User: How does this starting minibinder sit on its target, a MoaD/ThiS family protein from Burkholderiales?

Target sequence: MSLPNDPDDAPTSLSFTVTVNAQARTLPAASTLADLMALIGETSTATAPATATAVNGEFVPISRRAARTLREGDQVTCFQLIVGG

Starting binder: PSLLEILRKIEEAMERVIENPGNPEVVKDNIERFFYLYMLLKQRRAKRAIREALRILKRAFKRFSPKVRRRFIEHLRGLLRDPEEIREIERLLN

Predicted complex (target, then binder):
């Protein structure tokens, strides 16, 4: 007799998936845009000047990233300004 | 969003900077917003809208305080890494 809550049928997991420039990424529950940017950058010296962000087409300034909680299916766009040659 | 809506938002962002020169966070956020919206126009290759955005910027820049002008140029050089585009915009603003 199987258990009522089979692991494969578990309710909402403690993680969720967003896209970053159309590439899927899995995040822990309650992750903010600031958390995502830190994960992508991996260093505190990755300065904000080179990157602009939008979530679902809506611009999010650096000062608001920590307040923007991400949800399953959010589409995050990161604009790295291009260095010309 | 439509090209007219993007241009309206650019104008609004510039007005927020003009109206809040002593608030560094408002200034920074809306300069970032300008460059985000500018990039959207560039991605769409909307030449006439790009020219209009730069006209809006030129008009607003004349109303910026010296501190805000300096901060804007710092953001320009940090966000737009293409030296030719940076020079074009700096020429327009001088």
């Amino acid at each position: 007799m199987s258990l009522p809550n089979d692991p494969d049928d578990a309710p909402t997991s403690l993680s969720f998936t967003v896209t970053v420039n159309a590439q899927a990424r899995t995040l822990p529950a309650a992750s903010t845009l600031a958390d995502l940017m830190a994960l992508i950058g991996e260093t505190s010296t990755a300065t904000a000047p080179a990157t602009a962000t939008a979530v679902n087409g809506e611009f999010v300034p650096i000062s608001r990233r920590a307040a923007r909680t991400l949800r399953e299916g959010d589409q995050v766009t990161c604009f790295q300004l291009i260095v010309g040659g | 969003p439509s090209l007219l809506e993007i241009l309206r938002k650019i104008e609004e962002a510039m007005e927020r900077v003009i109206e809040n020169p002593g608030n560094p966070e408002v200034v920074k956020d809306n300069i970032e917003r300008f460059f985000y919206l500018y990039m959207l126009l560039k991605q769409r290759r909307a030449k006439r809208a790009i020219r209009e955005a730069l006209r809006i910027l030129k008009r607003a820049f004349k109303r910026f305080s010296p501190k805000v002008r300096r901060r804007f140029i710092e953001h320009l050089r940090g966000l737009l890494r293409d030296p030719e585009e940076i020079r074009e915009i700096e020429r327009l603003l001088n």

Advisor: All structures and binding effects here come from computation, not measurement. The binder leans mainly on its second helix. Its E25, D29 and E32 meet the target around P61, I62 and S63, while its R33, Y36, M39 and Q43 cover a largely hydrophobic surface made of target A54, F59, F79 and L81. Further along the binder, L79 and L80 touch target L81, and R81 touches target I82.

User: What happens in the first trial, the binder swap E32D?

Advisor: E32 rests against target F59 and I62 and hydrogen-bonds to the I62 backbone. With aspartate, the design is predicted to bind more weakly. No reliable pose emerges, but a side chain one carbon shorter may struggle to reach that backbone despite having the same charge. This starting design remains the parent sequence, the best so far, on which each trial builds.

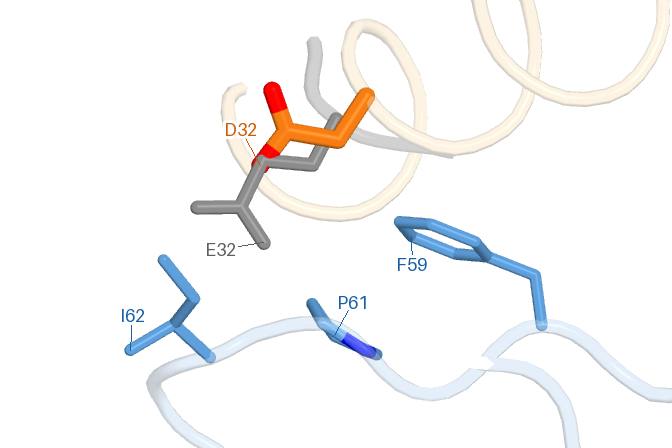
E32D beside target F59, P61 and I62, with the old side chain gray, the new one orange and the target's residues blue. The close-ups each come from a single predicted structure, whose polar contacts are dashed; the text follows the consensus of the predictions, so the two can differ.

User: How about Y36W together with D82F?

Advisor: Binder Y36 lies against target A54, F59 and F79, while D82, in a binder loop, has no lasting contact. The pair is predicted to impair binding and is dropped. The placement becomes uncertain. Tryptophan could be too large for the site, or phenylalanine could disturb the loop, and the effects cannot be separated.

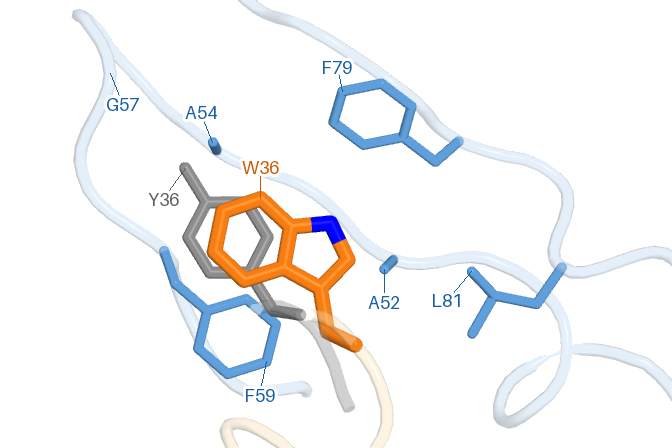
Y36W among target A52, A54, F59 and F79.

User: What does D29L do?

Advisor: Binder D29 touches target P61 and hydrogen-bonds to S63. Predicted binding is essentially unchanged, so the parent sequence stays. Leucine cannot make that hydrogen bond, though it might compensate with hydrophobic contact against the proline. With no dependable pose, that is only a guess.

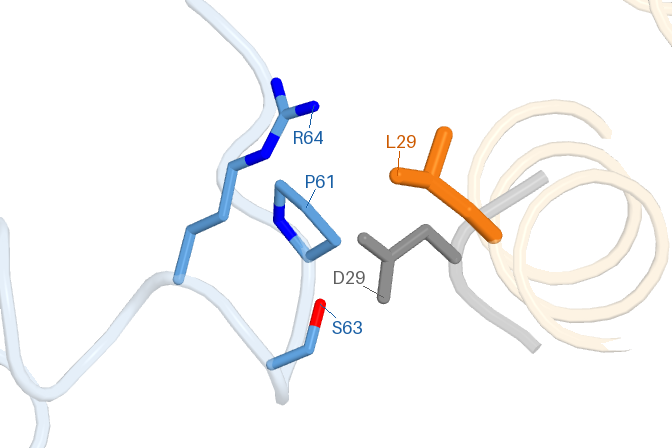
D29L near target P61, S63 and R64.

User: And reversing a charge with R33E?

Advisor: R33, on the binder's second helix, leans on target F59. The swap is predicted to be beneficial and enters the parent sequence. Glutamate touches the same ring, so the contacts do not explain the gain. Charge may matter, perhaps through a longer-range effect of target R64, although no salt bridge from E33 appears.

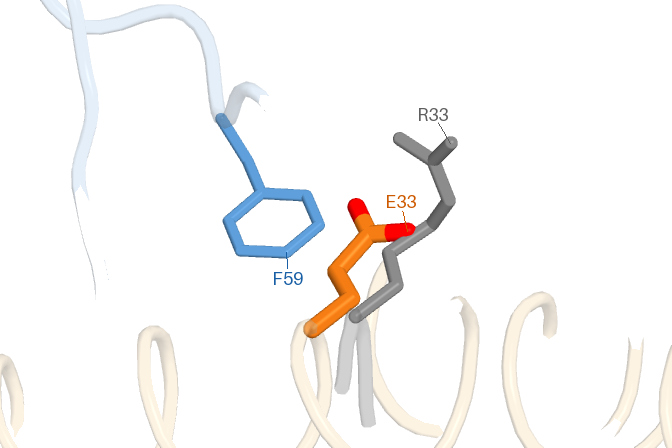
R33E next to target F59.

User: What if that position then becomes lysine, E33K?

Advisor: Binder E33 sits against target F59, and replacing it is predicted to be deleterious. Lysine still reaches F59. Since all three residues touch the ring and both positive ones rank below glutamate, the likely preference is for negative charge. E33 is kept.

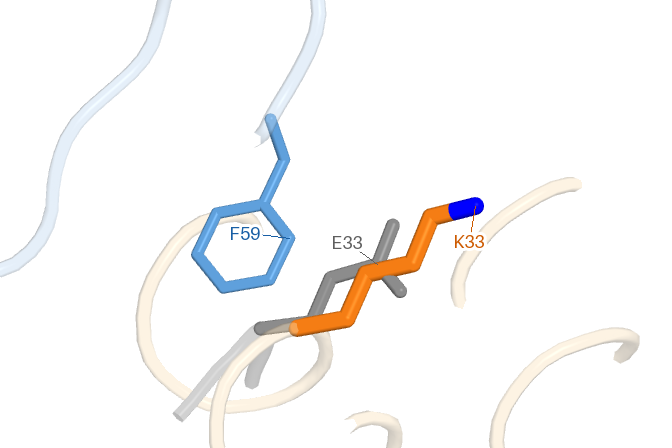
E33K next to target F59.

User: How do M39V and Q43T fare together?

Advisor: Binder M39 contacts target F79 and L81, and binder Q43 also contacts F79. Predicted binding is reduced, and neither swap is kept. V39 touches target L81 and V83 instead, while T43 has no consistent partner. Both shorter side chains lose the F79 ring, a plausible cause, and both are beta-branched, which suits a helix less well. Their individual shares are unknown.

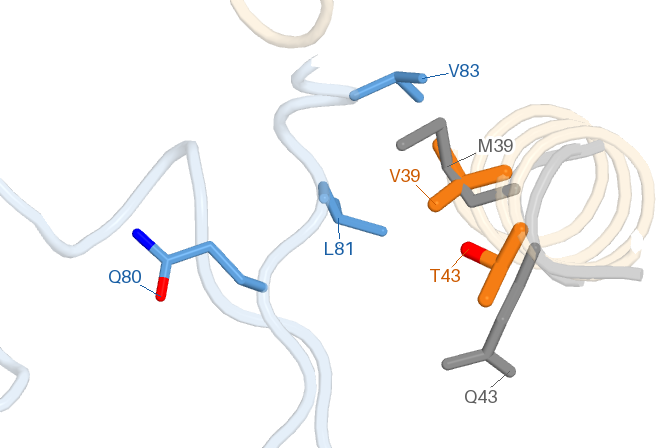
M39V and Q43T near target Q80, L81 and V83, with the old binder laid onto the new pose.

User: What about R16K with K28N?

Advisor: R16, on the binder's first helix, makes no regular contact with the target, and K28, on the second, only grazes target I62. This design is predicted to bind more tightly, and both swaps join the parent sequence. Neither new residue holds a contact, so the interface offers no direct explanation. Removing a positive charge at 28 would echo position 33, but that swap is not tested alone.

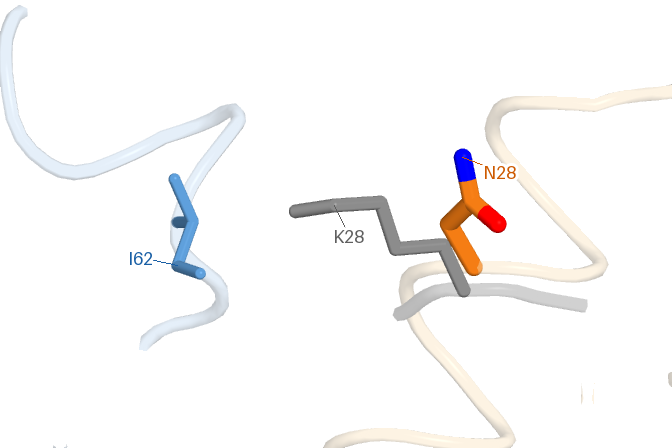
K28N near target I62.

User: What comes of R81V in the binder's loop?

Advisor: R81 lies against target I82. Valine there is predicted to impair binding, so arginine stays. V81 touches target P49, I82 and V83, a reminder that broader contact need not mean a better prediction. Arginine's flexible chain and polar tip may suit this loop better, though the contacts leave the reason unclear.

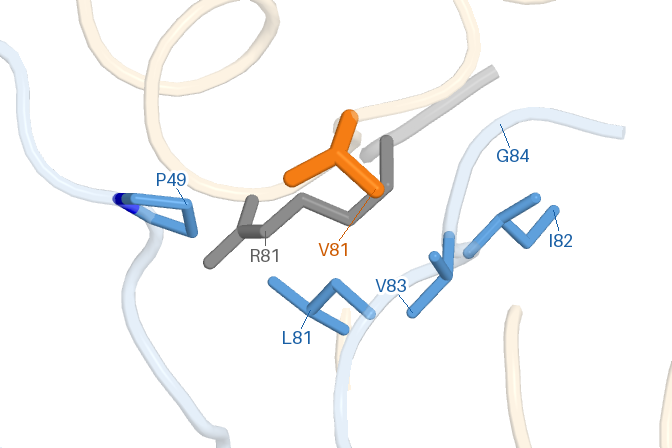
R81V near target P49, I82 and V83, with the old binder laid onto the new pose.

User: And D29E combined with M39A?

Advisor: Binder D29 meets target P61 and hydrogen-bonds to S63, while binder M39 rests on target F79. The combination is predicted to bind more weakly and is discarded. E29 keeps those contacts and adds a salt bridge to target R64, but A39 only brushes F79 and L81. Elsewhere, binder E32 gains target P61, binder H75 and L79 gain P49, and binder E25 leaves S63. Lost methionine packing may outweigh the salt bridge, though neither swap is isolated.

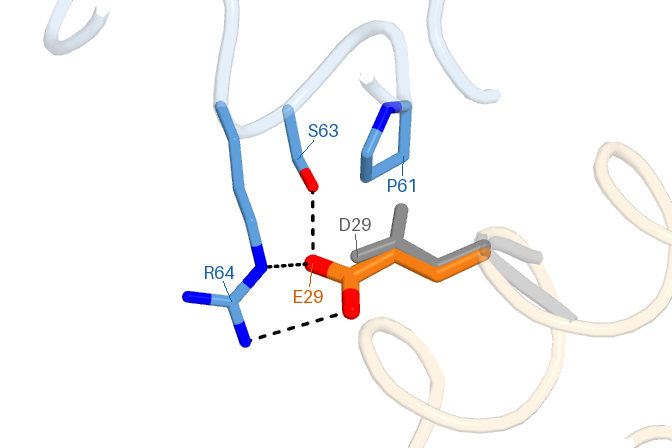
D29E near target P61, S63 and R64, with the old binder laid onto the new pose.

User: What does an aromatic ring do there, with D29Y?

Advisor: The swap removes the aspartate that touches target P61 and bonds to S63. Predicted binding is sharply reduced, and D29 stays. Y29 lies against target F59, P61 and R64 without the hydrogen bond. Binder E32 picks up P61, but binder E25 loses S63 and binder R81 loses I82. Because leucine was predicted to be neutral on an earlier parent sequence, the missing bond is probably not the whole story. The bulky ring may also shift the binder.

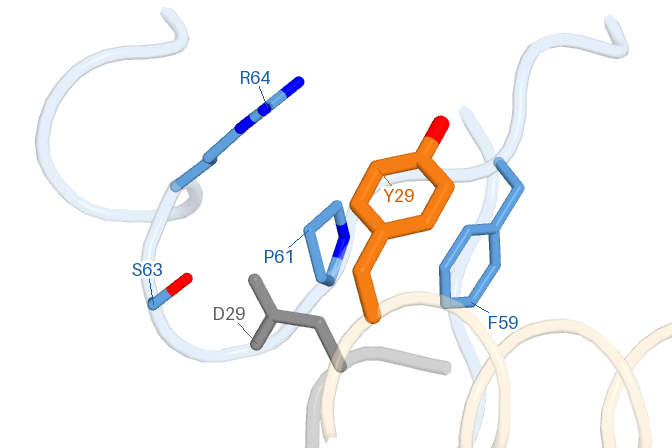
D29Y beside target F59, P61, S63 and R64.

User: Suppose D29Y is paired with R81G?

Advisor: In the parent sequence, D29 engages target P61 and S63, and R81 touches target I82. The pair is predicted to be deleterious, though less so than D29Y alone, and is not kept. Y29 contacts target F59 and P61, binder E25 again loses S63, and G81 makes a backbone hydrogen bond with target Q80. A more flexible loop may partly accommodate the tyrosine, but this does not show that glycine would help by itself.

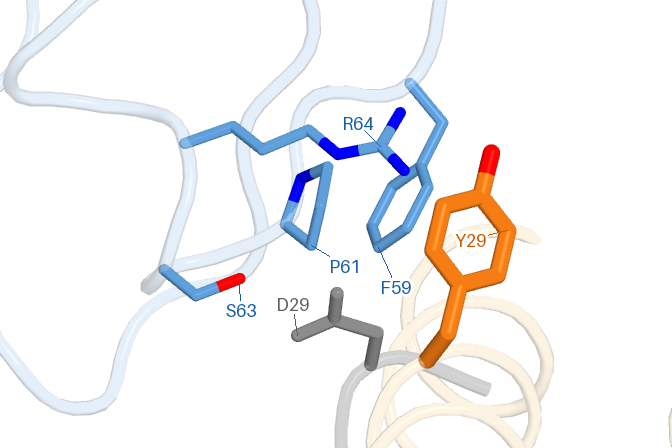
D29Y, from the double swap, beside target F59, P61, S63 and R64.

User: How does R81Y compare with the parent sequence?

Advisor: It replaces the arginine resting on target I82, and it is predicted to bind more weakly. Y81 finds no stable partner, so the I82 contact goes with nothing in return. As with valine, a stiffer, more hydrophobic side chain seems a poor fit for this loop. R81 remains.

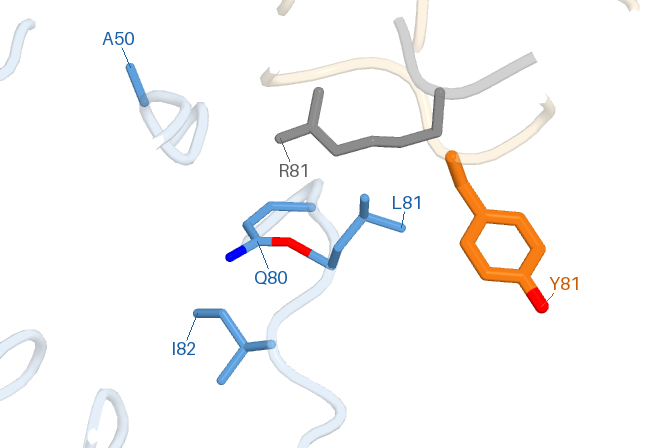
R81Y near target A50, Q80, L81 and I82.

User: What happens with E25I and E90L?

Advisor: Binder E25 touches target S63, while E90, on the fifth helix, has no persistent contact. Predicted binding is improved, and both swaps are carried forward. I25 only skims S63, and L90 still has no partner. The gains appear elsewhere: binder E32 meets target P61, binder L79 meets P49, and binder R81 hydrogen-bonds to the Q80 backbone. The binder may settle a little differently, but neither swap can be credited alone. Since both remove negative charges, more acidity is evidently no general rule.

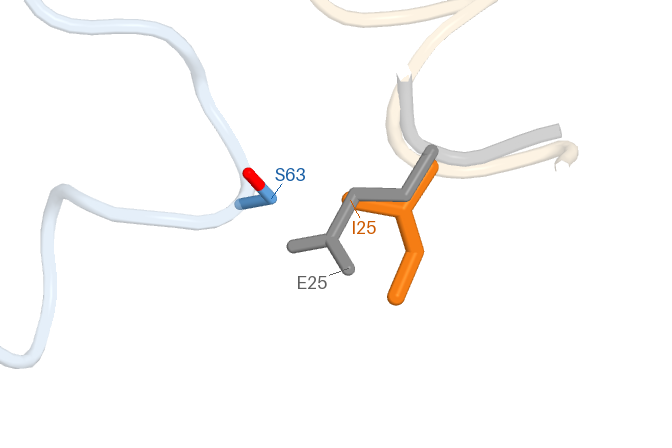
E25I next to target S63.

User: And L79Y, on the binder's fourth helix?

Advisor: L79 now lies along the target's P49, A50 and T51 loop. Tyrosine is predicted to improve binding and becomes part of the parent sequence. It keeps those contacts and extends to target A52, while binder E32 loses P61. A broad, flat ring probably covers this run of small residues better than leucine does.

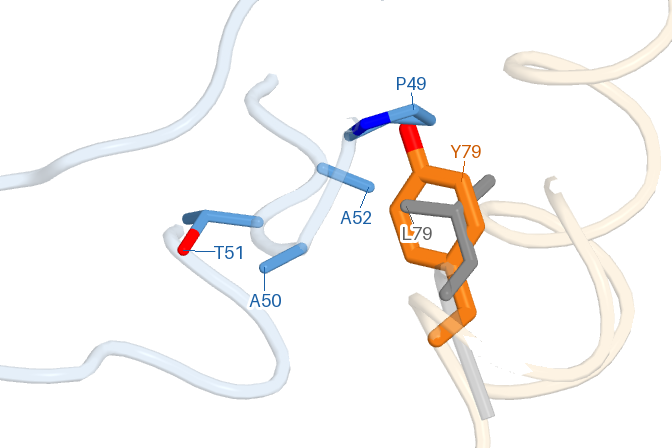
L79Y against target P49, A50, T51 and A52.

User: What about Y36L with Y79L?

Advisor: Binder Y36 contacts target A52, A54, F59 and F79, and binder Y79 spans target P49 to A52. With both leucines, the design is predicted to bind much more weakly, so the tyrosines stay. No trustworthy pose remains. Y79L simply undoes the previous gain, so the size of the drop suggests that Y36L also costs something, perhaps because leucine cannot match a ring's packing against the two phenylalanines.

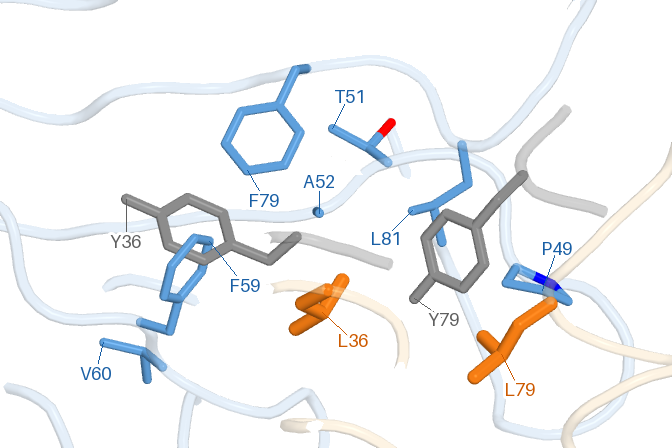
Y36L and Y79L near target P49, T51, A52, F59 and F79.

User: What does M39S do?

Advisor: Binder M39 rests against target F79 and Q80. Serine is predicted to be strongly deleterious and is rejected. S39 touches only target L81. Binder Y79 also gains L81 but loses T51, binder Y36 loses A54, and binder Q43 loses F79. Methionine's long hydrophobic chain probably covers target F79 and steadies the neighboring contacts, which also fits the trials containing valine and alanine here.

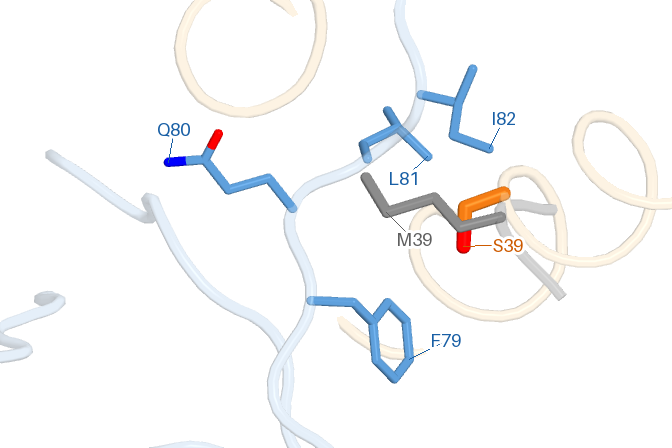
M39S near target F79, Q80, L81 and I82.

User: Which design comes out best overall?

Advisor: The one carrying R16K, E25I, K28N, R33E, L79Y and E90L. It is predicted to bind much more tightly than the start, and its interface is modelled with confidence.

Final binder: PSLLEILRKIEEAMEKVIENPGNPIVVNDNIEEFFYLYMLLKQRRAKRAIREALRILKRAFKRFSPKVRRRFIEHLRGYLRDPEEIREILRLLN

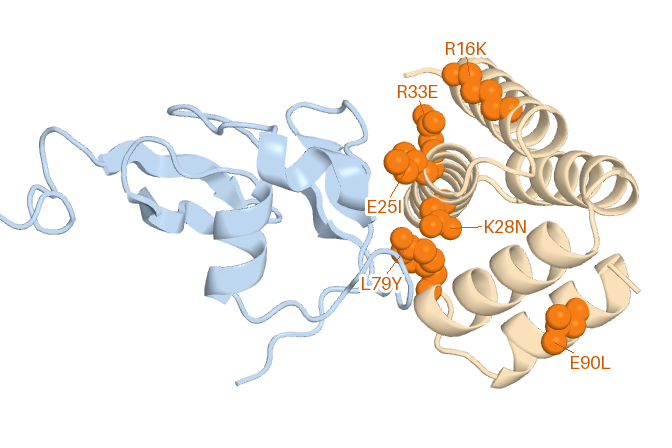
The whole final complex, with the target pale blue, the binder pale orange and side chains that differ from the start as orange spheres.

User: So what does this target want from a binder?

Advisor: The predictions favor a helix laid across the target's F59 and F79 surface. Binder Y36 supplies a ring against A52, A54, F59 and F79, and M39 supplies a long hydrophobic chain that joins L40 and Q43 around F79.

At the P61 to R64 end, they favor acidic binder residues. E32 has the length to reach the I62 backbone, and E33 is preferred to a positive residue beside F59. D29 bonds to S63 and forms a salt bridge with R64 in the final model, though leucine's earlier neutral result suggests some latitude there.

On the target's P49 to A52 stretch, they favor tyrosine at binder 79, with H75 alongside on P49, while binder R81 rests on target I82.

The predictions argue against shortening binder 32 or 39, a positive charge at 33, tyrosine at 29, and valine or tyrosine at 81. Replacing Y36 also looks unfavorable, although that evidence, like the support for the swaps at 16, 25, 28 and 90, comes only from paired changes.